# A Charged Rim Around a Greasy Patch: Designing Against an SRPBCC Family Protein

Let's start with the chemical problem. The target is an SRPBCC family protein from Actinomycetes, and the site we care about mixes two characters. One part is greasy: Pro58, Phe59, Ala125 and Met126. Around it sit positive charges, Arg55, Lys122, Arg133, Lys134 and Lys137, with one acid, Glu136, among them. Gly57, Gly129 and Thr130 add small or polar surface. A binder here has to cover grease and answer charge at the same time.

The target sequence, possibly one domain of a longer protein: MPRNEFGCELTVSAPPARAWATLTDVPVLVSWISVLEQAEELAHLERYTAVLLDRLGPFKLRADLAITLSDVRIEEHVTVHAEGEDRQVGSRLVVDATLDLEPTDDGWTTVRVAGVYEVSGKVAAMGGGTINRKAEKIIAEFFSNAGKVLGAA

Our binder is a minibinder of 81 residues, and it meets the site with its third and fourth helices. The starting sequence: NKKKMIKKVEKIFEKFLEKNPELKKKLSKKGLTNDDKLEIHEEYMDKLIEFIEKETGRKLTDEEKIALVKVFDKEFEENQQ

Predicted structure:
């Protein structure tokens, strides 16, 4: 079964230290995504929570997300795992992603994000159309806001 | 009985389209983007559910709601030919 992959490469007008500080500030990143709320840092660069509140087709979903950062290399790399479950409809979301930062010759940063998402449970029966359309919108929203905040080149 | 449920939903959806010509027009446009499709879902899904529940006198099951999503997706595919 192919997993739903996503990714983006963006060169930003920020040095690696600033790009890193912004892109690992999970509560700030949550504010870039309109369907996420109530971000909380439980352990710096390790564990965070947020709440997903959204509509998927005819279903209204609420999921408490557990967000875990691992394999941290300051200003270079972090692995992100997020998972949550909506008890109302019985659906589950899993996201696995990596963030990679590479300095450019002019002192800025190339940001590479790559990941996969999986939706399972009752709403997965809708098939990939509506789920993928929603995911693409959320992903586009995130990168649009990242470019605005960090100064996309 | 999933085939029978899907056909029943499709028949009711056709009746809903007759009462909502603006939706029928939106579904017939070529080149709908993913954002367009999401907006159509957001604007009309509750209206369609309410219409069906009024017509049948009962609440829709989750399986019936899933079938409604597939009906919208089928309409998107048919109109993008």
């Amino acid at each position: 079964m192919p997993r739903n992959e996503f990714g983006c490469e963006l060169t930003v007008s920020a040095p690696p230290a600033r790009a890193w500080a912004t892109l690992t500030d999970v509560p700030v990143l949550v504010s870039w995504i309109s369907v996420l709320e109530q971000a909380e840092e439980l352990a710096h660069l390790e564990r965070y929570t947020a709440v997903l509140l959204d509509r998927l087709g005819p279903f209204k979903l609420r999921a408490d997300l557990a967000i875990t950062l691992s394999d941290v290399r300051i200003e270079e790399h972090v692995t992100v795992h997020a998972e949550g479950e909506d008890r109302q409809v019985g659906s589950r979301l899993v996201v696995d992603a990596t963030l990679d930062l590479e300095p450019t010759d002019d002192g800025w940063t190339t940001v590479r994000v790559a990941g996969v998402y999986e939706v399972s449970g009752k709403v997965a029966a809708m098939g990939g159309g509506t789920i993928n359309r929603k995911a693409e919108k959320i992903i586009a929203e995130f990168f649009s806001n990242a470019g605005k905040v960090l100064g996309a080149a | 009985n999933k085939k029978k449920m899907i056909k029943k939903v499709e028949k009711i959806f056709e009746k809903f389209l007759e009462k909502n010509p603006e939706l029928k027009k939106k579904l017939s446009k070529k080149g709908l983007t993913n954002d367009d499709k999401l907006e159509i879902h957001e604007e009309y899904m509750d209206k369609l559910i309410e219409f069906i529940e009024k017509e049948t006198g009962r609440k829709l099951t989750d399986e019936e709601k899933i079938a409604l999503v597939k009906v919208f997706d089928k309409e998107f595919e048919e109109n993008q030919q």

Structures and verdicts alike are computed: a model's view of the interface settles each one, and no assay has been run. Each variant is compared with the working design. If it is predicted to be better, its swaps are carried forward; if not, the working design stays as it is.

## Leu38Arg/Phe76Tyr

Leu38, on helix 3 of the binder, lies against target residues Arg133, Lys134 and Lys137. Phe76, near the end of helix 4, only grazes Arg133. The variant makes the first a long cation and gives the second a hydroxyl.

Annotation for Leu38Arg/Phe76Tyr: predicted to reduce affinity. The working design stays. The model can't place either new side chain with confidence, so there are no new contacts to read. A plausible reason is charge, since Arg38 would bring a positive group to three others, but the pair doesn't isolate it.

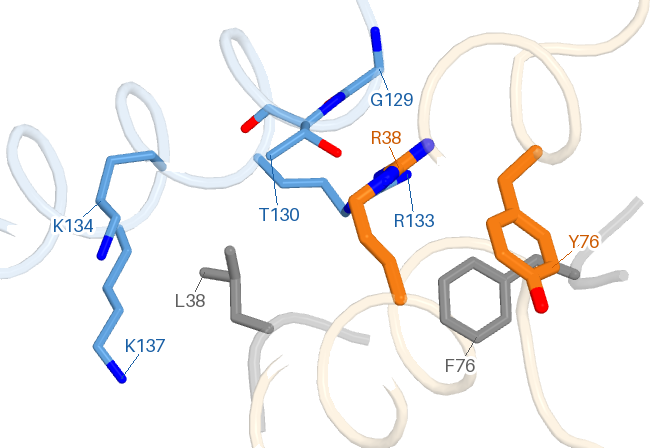
Close-up of Leu38Arg/Phe76Tyr laid onto the earlier design's pose, with the old side chains gray, the new ones orange, and target residues Gly129, Thr130, Arg133, Lys134 and Lys137 blue. In every panel, a dashed line is a polar contact in that particular model; the text counts only contacts that most of the models share.

## Leu38Ala/Val69Ala

Leu38 is back, facing the same three basic residues. Val69, on helix 4, touches Pro58 and Met126 of the target. Both now shrink to alanine.

Set against the working design, the Leu38Ala/Val69Ala variant is predicted to bind less well, and it is set aside. Again neither new residue has a dependable position. Alanine is smaller than leucine or valine, so lost hydrophobic contact is a fair guess, with the two shares unknown.

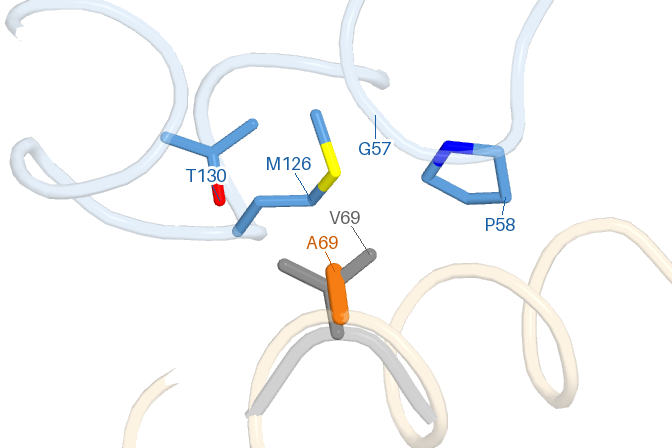
Close-up of Val69Ala, with target residues Gly57, Pro58, Met126 and Thr130.

## Val69Asn/Lys70Phe

Val69 again, but this time it becomes polar. Its neighbor Lys70 grazes Ala125 and Met126, and it becomes a large aromatic.

What Val69Asn/Lys70Phe produces, where the target is concerned, is tighter predicted binding. Both swaps are carried forward. Asn69 keeps Pro58 and Met126 and adds a hydrogen bond to Thr130, while Phe70 finds no steady partner. Elsewhere, the binder's His41 now touches Gly57, and Asp73 hydrogen-bonds to the backbone of Thr130. Asparagine's polarity probably suits Thr130, though the pair was tested only together.

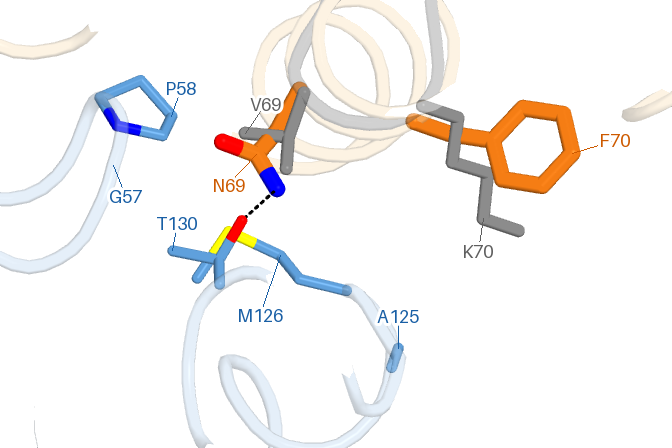
Close-up of Val69Asn/Lys70Phe, with target residues Gly57, Pro58, Ala125, Met126 and Thr130.

## Met45Trp/Asp62Lys

Met45, on helix 3, rests on Pro58. Asp62, on helix 4, touches Phe59 and forms a salt bridge with Lys122. The variant puts a bulky ring at the first position and reverses the charge at the second.

The binder bearing Met45Trp/Asp62Lys is predicted to engage the target far less tightly than the working design does, so the working design stands. Neither replacement has a trustworthy pose. Lys62 would set like charge near Lys122, a likely problem, but Trp45 may contribute too.

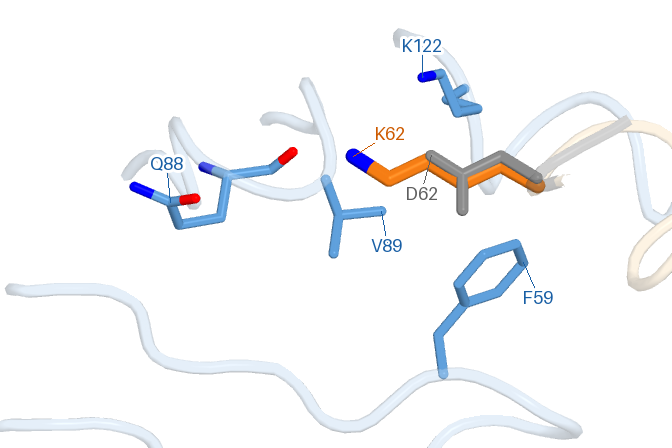
Close-up of Asp62Lys laid onto the earlier design's pose, with target residues Phe59, Gln88, Val89 and Lys122.

## Asp35Tyr/Lys65Glu

Asp35, early in helix 3, makes a salt bridge with Lys137. Lys65, on helix 4, lies along Pro58 and Phe59. One swap removes a negative charge and the other introduces one.

Annotation for Asp35Tyr/Lys65Glu: predicted to reduce affinity. Nothing is carried forward. Tyr35 still touches Lys137, now without the salt bridge. Glu65 keeps Pro58 but not Phe59, and the binder's Phe76 lets go of Arg133. Glutamate is shorter than lysine, which may explain the contact missing at Phe59; how much each swap costs remains open.

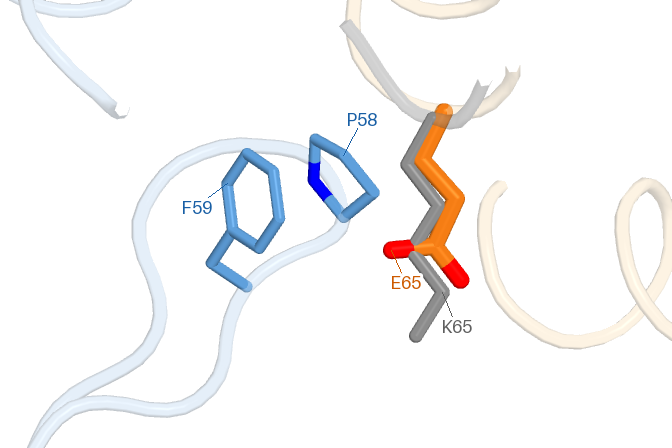
Close-up of Lys65Glu, with target residues Pro58 and Phe59.

## Leu38Tyr/Met45Phe

In the working design Leu38 now leans on Lys134 and Lys137, and Met45 still covers Pro58. Both become aromatic.

Set against the working design, the Leu38Tyr/Met45Phe variant is predicted to be much the inferior binder. We keep what we had. The model offers no reliable placement for either ring. Two flexible side chains have given way to two rigid, bulky ones, and poor fit is a reasonable suspicion, no more.

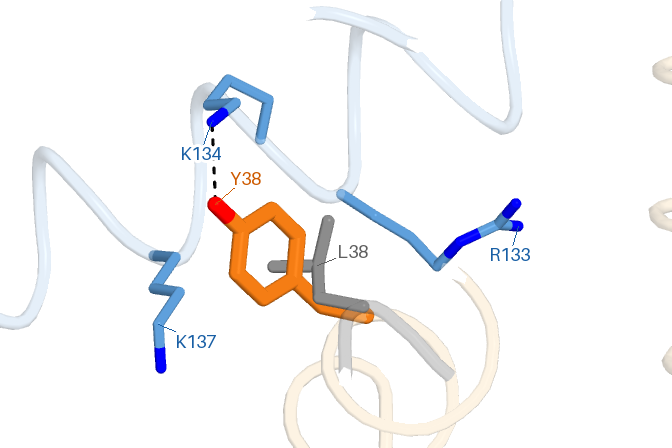
Close-up of Leu38Tyr, with target residues Arg133, Lys134 and Lys137.

## Asn34Asp/Asp73Asn

Here an amide and an acid trade identities. Asn34, at the start of helix 3, touches Arg133 and hydrogen-bonds to Glu136. Asp73, on helix 4, hydrogen-bonds to Thr130, including its backbone, and forms a salt bridge with Arg133.

What Asn34Asp/Asp73Asn produces, where the target is concerned, is weaker predicted binding, and the working design is unchanged. Asp34 still meets Arg133 but loses Glu136. Asn73 keeps a hydrogen bond to Thr130 without the salt bridge. Around them, Asp35 loses Lys137, and both Lys37 and Phe76 lose Arg133. Charge is the likely thread: Asn73 is neutral, and Asp34 is an acid near an acid.

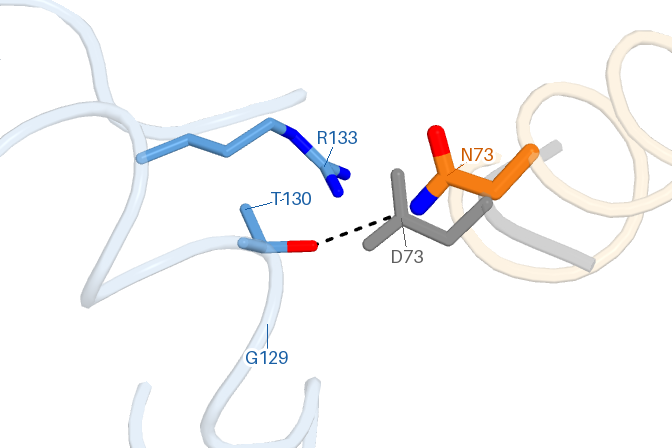
Close-up of Asp73Asn, with target residues Gly129, Thr130 and Arg133.

## His41Gln

Now a swap on its own. His41, in the middle of helix 3, touches Gly57. It becomes glutamine.

The binder bearing His41Gln is predicted to engage the target more tightly than the working design does, so glutamine is carried forward. Gln41 hydrogen-bonds to Thr130, and the neighboring Met45 picks up Gly57. A flexible, polar amide seems to suit this polar spot.

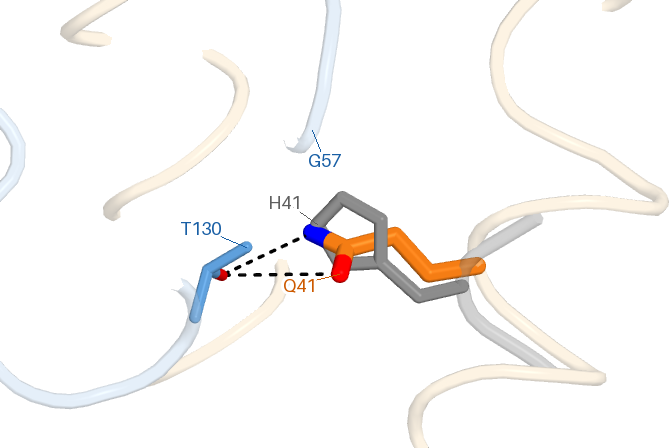
Close-up of His41Gln, with target residues Gly57 and Thr130.

## Asp35Ser/Phe70Lys

Asp35 still holds its salt bridge with Lys137. Phe70 still has no steady contact with the target, and this variant returns it to the lysine of the starting design.

Annotation for Asp35Ser/Phe70Lys: predicted to enhance affinity. Both swaps are carried forward. Ser35 touches nothing steadily. Lys70 hydrogen-bonds to the backbone of Ala125 and lies against Met126, while Glu42 gains contact with Arg55. Lysine offers both a polar end and a long chain, which plausibly helps at 70. Either way, the pair is predicted to improve even though a salt bridge disappears.

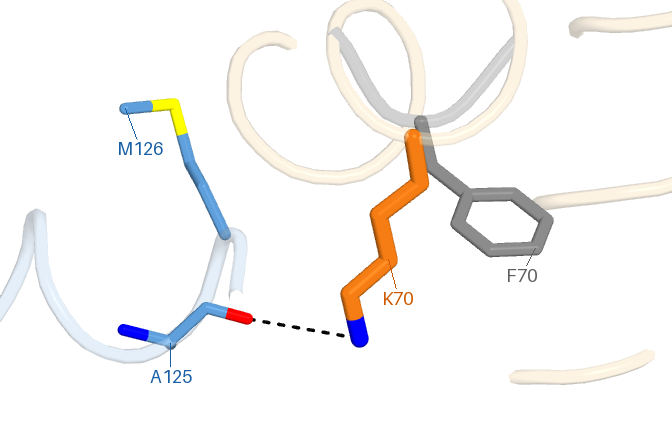
Close-up of Phe70Lys, with target residues Ala125 and Met126.

## Met45His/Asp62Gln

Met45 now reaches Arg55, Gly57 and Pro58. Asp62 keeps Phe59 and its salt bridge with Lys122. Histidine and glutamine replace them.

Set against the working design, the Met45His/Asp62Gln variant is predicted to be far inferior, and neither swap is kept. No confident contacts can be drawn for the new residues. Glutamine carries no charge to answer Lys122, which may be part of the cost; the share due to His45 is unknown.

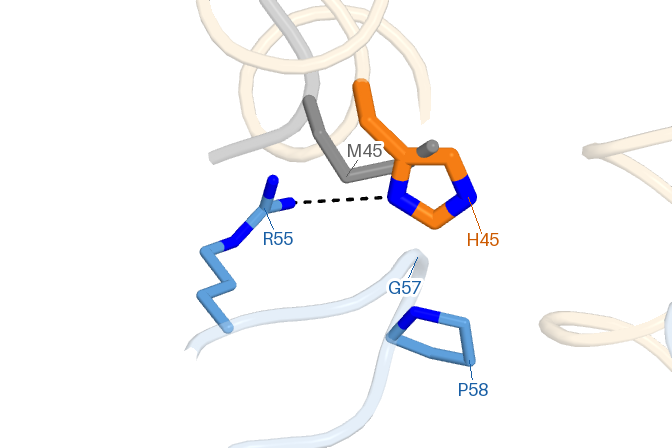
Close-up of Met45His, with target residues Arg55, Gly57 and Pro58.

## Asn34Gln/Asn69Ile

Asn34 touches Arg133 and Glu136 and hydrogen-bonds to the latter. Asn69 covers Pro58 and Met126 and hydrogen-bonds to Thr130. One becomes a longer amide, the other a greasy branched chain.

What Asn34Gln/Asn69Ile produces, where the target is concerned, is much weaker predicted binding. The working design stays. Gln34 retains only Arg133. Ile69 adds Gly57 to Pro58 and Met126 but gives up Thr130. Glu42 also loses Arg55, and Asp73 loses its hydrogen bond to Thr130. Isoleucine's side chain can't hydrogen-bond, so the extra grease may not repay the lost polarity.

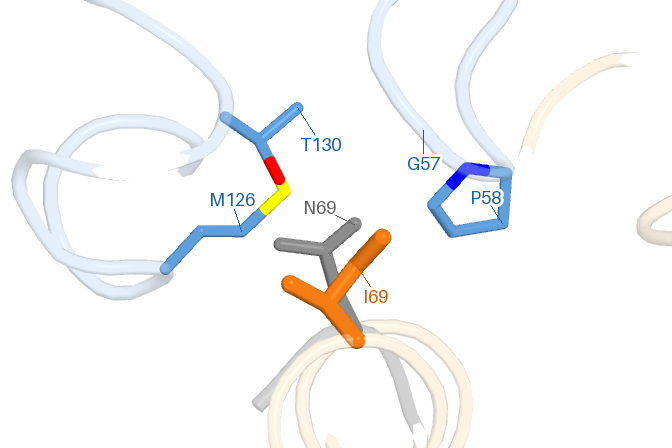
Close-up of Asn69Ile, with target residues Gly57, Pro58, Met126 and Thr130.

## Leu23Phe

Leu23 sits on helix 2, away from the interface, with no steady contact to the target.

The binder bearing Leu23Phe is predicted to engage the target about as tightly as the working design does. It isn't carried forward. Phe23 makes no steady contact either, which fits a quiet result.

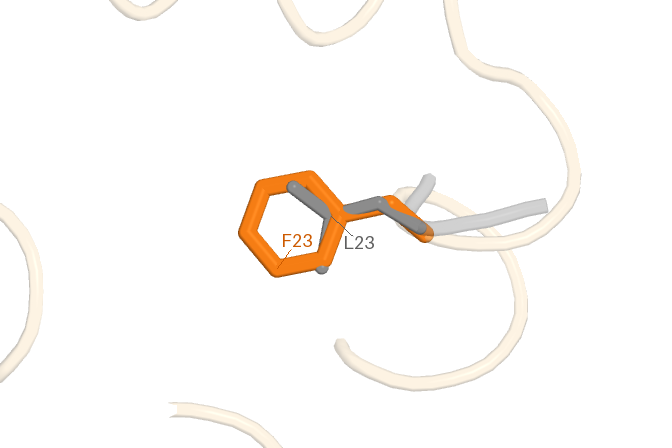
Close-up of Leu23Phe, where no target residue is close enough to be drawn.

## Asn69Met

Position 69 returns, alone this time. Asn69 has Pro58, Met126 and the hydrogen bond to Thr130; methionine is longer and greasier.

Annotation for Asn69Met: predicted to reduce affinity. Asparagine stays. Met69 touches more of the target, namely Gly57, Pro58, Met126 and Thr130, but without the hydrogen bond, and Glu42 loses Arg55. More contact doesn't bring a better prediction here, and the missing polar group is the likely reason.

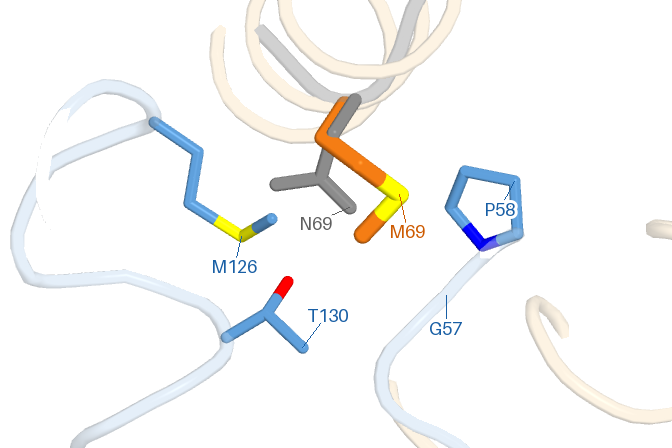
Close-up of Asn69Met, with target residues Gly57, Pro58, Met126 and Thr130.

## Lys4Glu

Lys4 is on helix 1, out of steady reach of the target. The swap reverses its charge.

Set against the working design, the Lys4Glu variant is predicted to be indistinguishable in binding, and the working design keeps its lysine. Glu4 meets nothing on the target, so even a full charge reversal has little to act on.

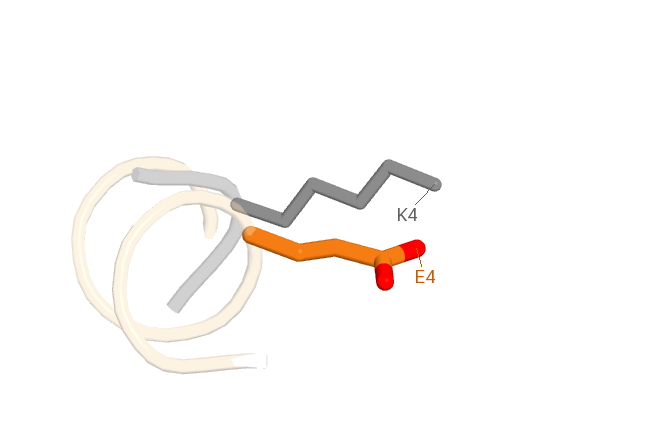
Close-up of Lys4Glu, where no target residue is close enough to be drawn.

## Asp73Ser

Asp73 hydrogen-bonds to Thr130 and forms the salt bridge with Arg133. Serine is small and neutral.

What Asp73Ser produces, where the target is concerned, is weaker predicted binding, so aspartate remains. Ser73 only brushes Thr130 and Arg133, and the binder's Gln41 loses its own hydrogen bond to Thr130. A neutral side chain can't form the salt bridge, the most likely cost.

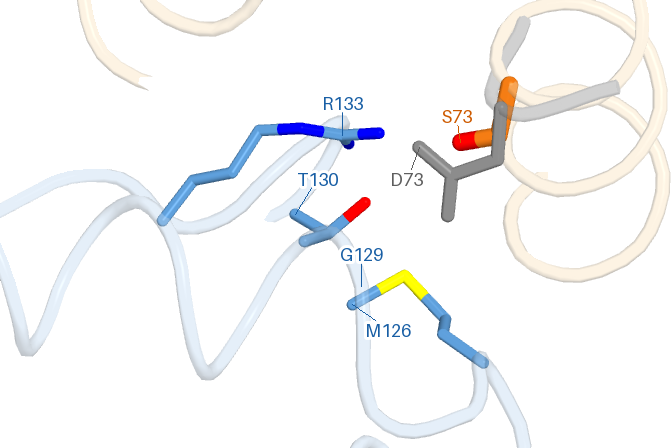
Close-up of Asp73Ser, with target residues Met126, Gly129, Thr130 and Arg133.

## Lys65Val

Lys65, tested alone, lies along Pro58 and Phe59. Valine is hydrophobic, like its neighbors across the interface, but much shorter.

The binder bearing Lys65Val is predicted to engage the target far less tightly than the working design does. Lysine stays. The model gives Val65 no settled position. Lost length is the simplest inference, and it is consistent with the shorter glutamate tried here earlier.

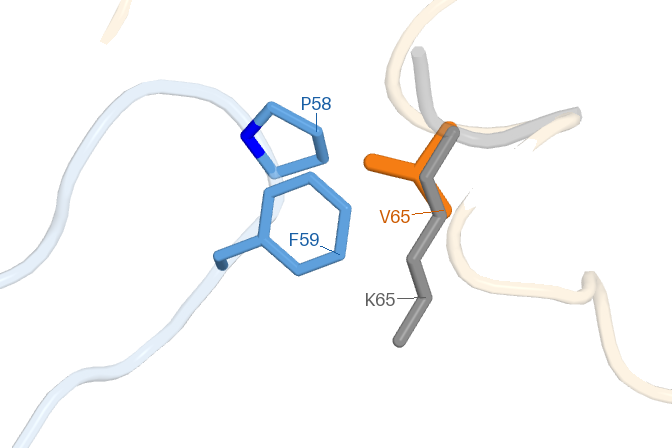
Close-up of Lys65Val laid onto the earlier design's pose, with target residues Pro58 and Phe59.

## Asp46Met/Asp62Asn

Two acids go at once. Asp46, on helix 3, forms a salt bridge with Arg55; Asp62 forms one with Lys122 and touches Phe59.

Annotation for Asp46Met/Asp62Asn: predicted to reduce affinity, and by a large margin. Both acids stay. Met46 merely skims Arg55, and Asn62 keeps Phe59 alone. Gln41 gains contact with Thr130, but Glu42 loses Arg55 and Met45 loses Gly57. Two salt bridges to basic residues vanish together, probably the main cost, though it can't be divided between them.

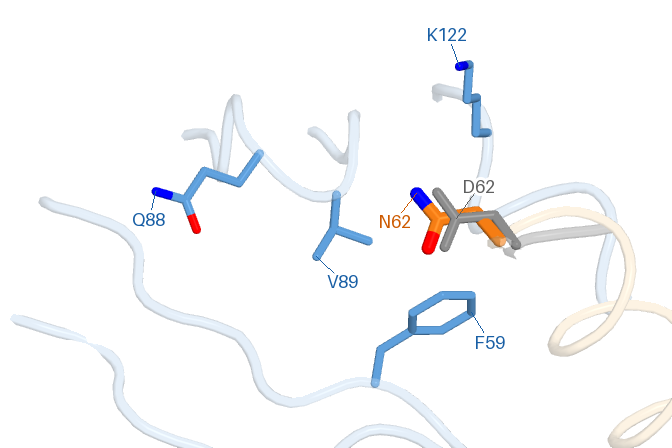
Close-up of Asp62Asn, with target residues Phe59, Gln88, Val89 and Lys122.

## Met45Phe/Asn69Lys

Met45 covers Arg55, Gly57 and Pro58. Asn69 touches Pro58 and Met126 and hydrogen-bonds to Thr130. A ring and a cation replace them.

Set against the working design, the Met45Phe/Asn69Lys variant is predicted to be far inferior, and it goes no further. Neither new side chain is placed with confidence, so the contacts can't explain the size of the drop. Bulk at 45 and added positive charge at 69 are both candidates.

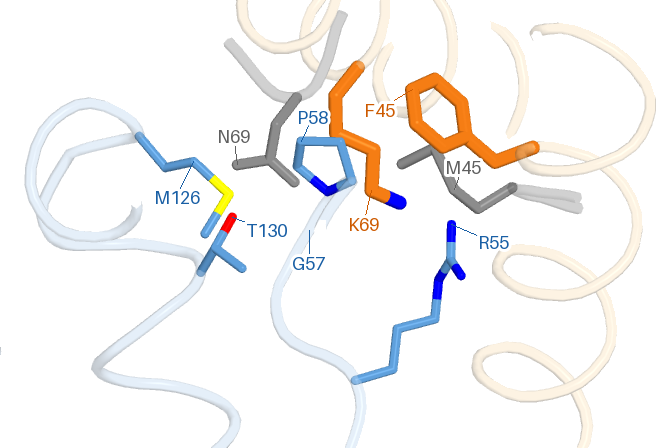
Close-up of Met45Phe/Asn69Lys, with target residues Arg55, Gly57, Pro58, Met126 and Thr130.

## Leu23Phe/Lys37Ala

Leu23Phe returns with a partner. Lys37, on helix 3, lies against Arg133, positive beside positive. Alanine removes that charge and most of the side chain.

What Leu23Phe/Lys37Ala produces, where the target is concerned, is tighter predicted binding, and both swaps are carried forward. Phe23 still has no steady contact. Ala37 still touches Arg133, and Asp73 now reaches Gly129 and the backbone of Thr130. Since Leu23Phe alone changed little, Lys37Ala is the likelier contributor, plausibly by relieving like charge.

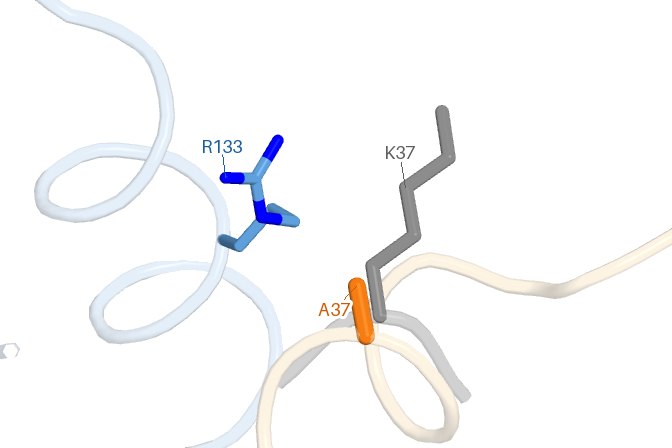
Close-up of Lys37Ala, with target residue Arg133.

## The design we end with

That variant is the overall best, and it is predicted to bind far better than the starting design. It differs from the start by Leu23Phe, Asp35Ser, Lys37Ala, His41Gln and Val69Asn. Its sequence: NKKKMIKKVEKIFEKFLEKNPEFKKKLSKKGLTNSDALEIQEEYMDKLIEFIEKETGRKLTDEEKIALNKVFDKEFEENQQ

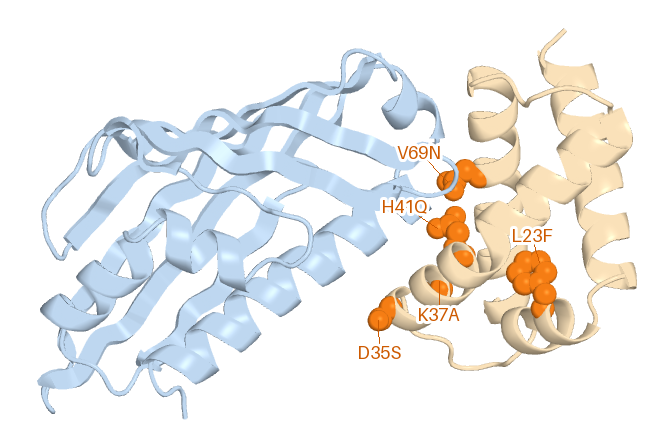
The whole final complex, with the target pale blue, the binder pale orange, and the side chains that differ from the start shown as orange spheres.

## What this target wants from a binder

The predictions favor acids where the binder meets the basic rim: Asp46 toward Arg55, Asp62 toward Lys122, and Asp73 toward Arg133 and Thr130. Serine at 73 is costly on its own. Every replacement at 62 comes with a large predicted loss, though always alongside another swap, and 46 is tested only once, also in a pair. Not every acid matters equally: Asp35 gives way to serine within an improving pair.

Over the greasy patch, the predictions favor long, flexible side chains. Lys65 along Pro58 and Phe59 is well supported, since valine alone is far worse. Met45 and Leu38 also look worth keeping, because every variant that changes them falls, but always with a partner swap. Ile66, never varied, covers Phe59, Lys122, Ala125 and Met126.

Around Thr130, polar side chains do well: Gln41, and Asn69, which also touches Pro58 and Met126. Methionine at 69 makes more contacts and is still predicted to be worse. Asn34, placed between Arg133 and Glu136, is best left alone on present evidence, though its two replacements were tested only in pairs.

What to avoid, then, is positive charge crowding the basic rim, neutral stand-ins for the acids at 62 and 73, and grease in place of a polar partner for Thr130. A lysine can still serve where it has a job, as Lys65 and Lys70 seem to. Far from the interface, at 4 and 23, swaps tested alone barely move the prediction.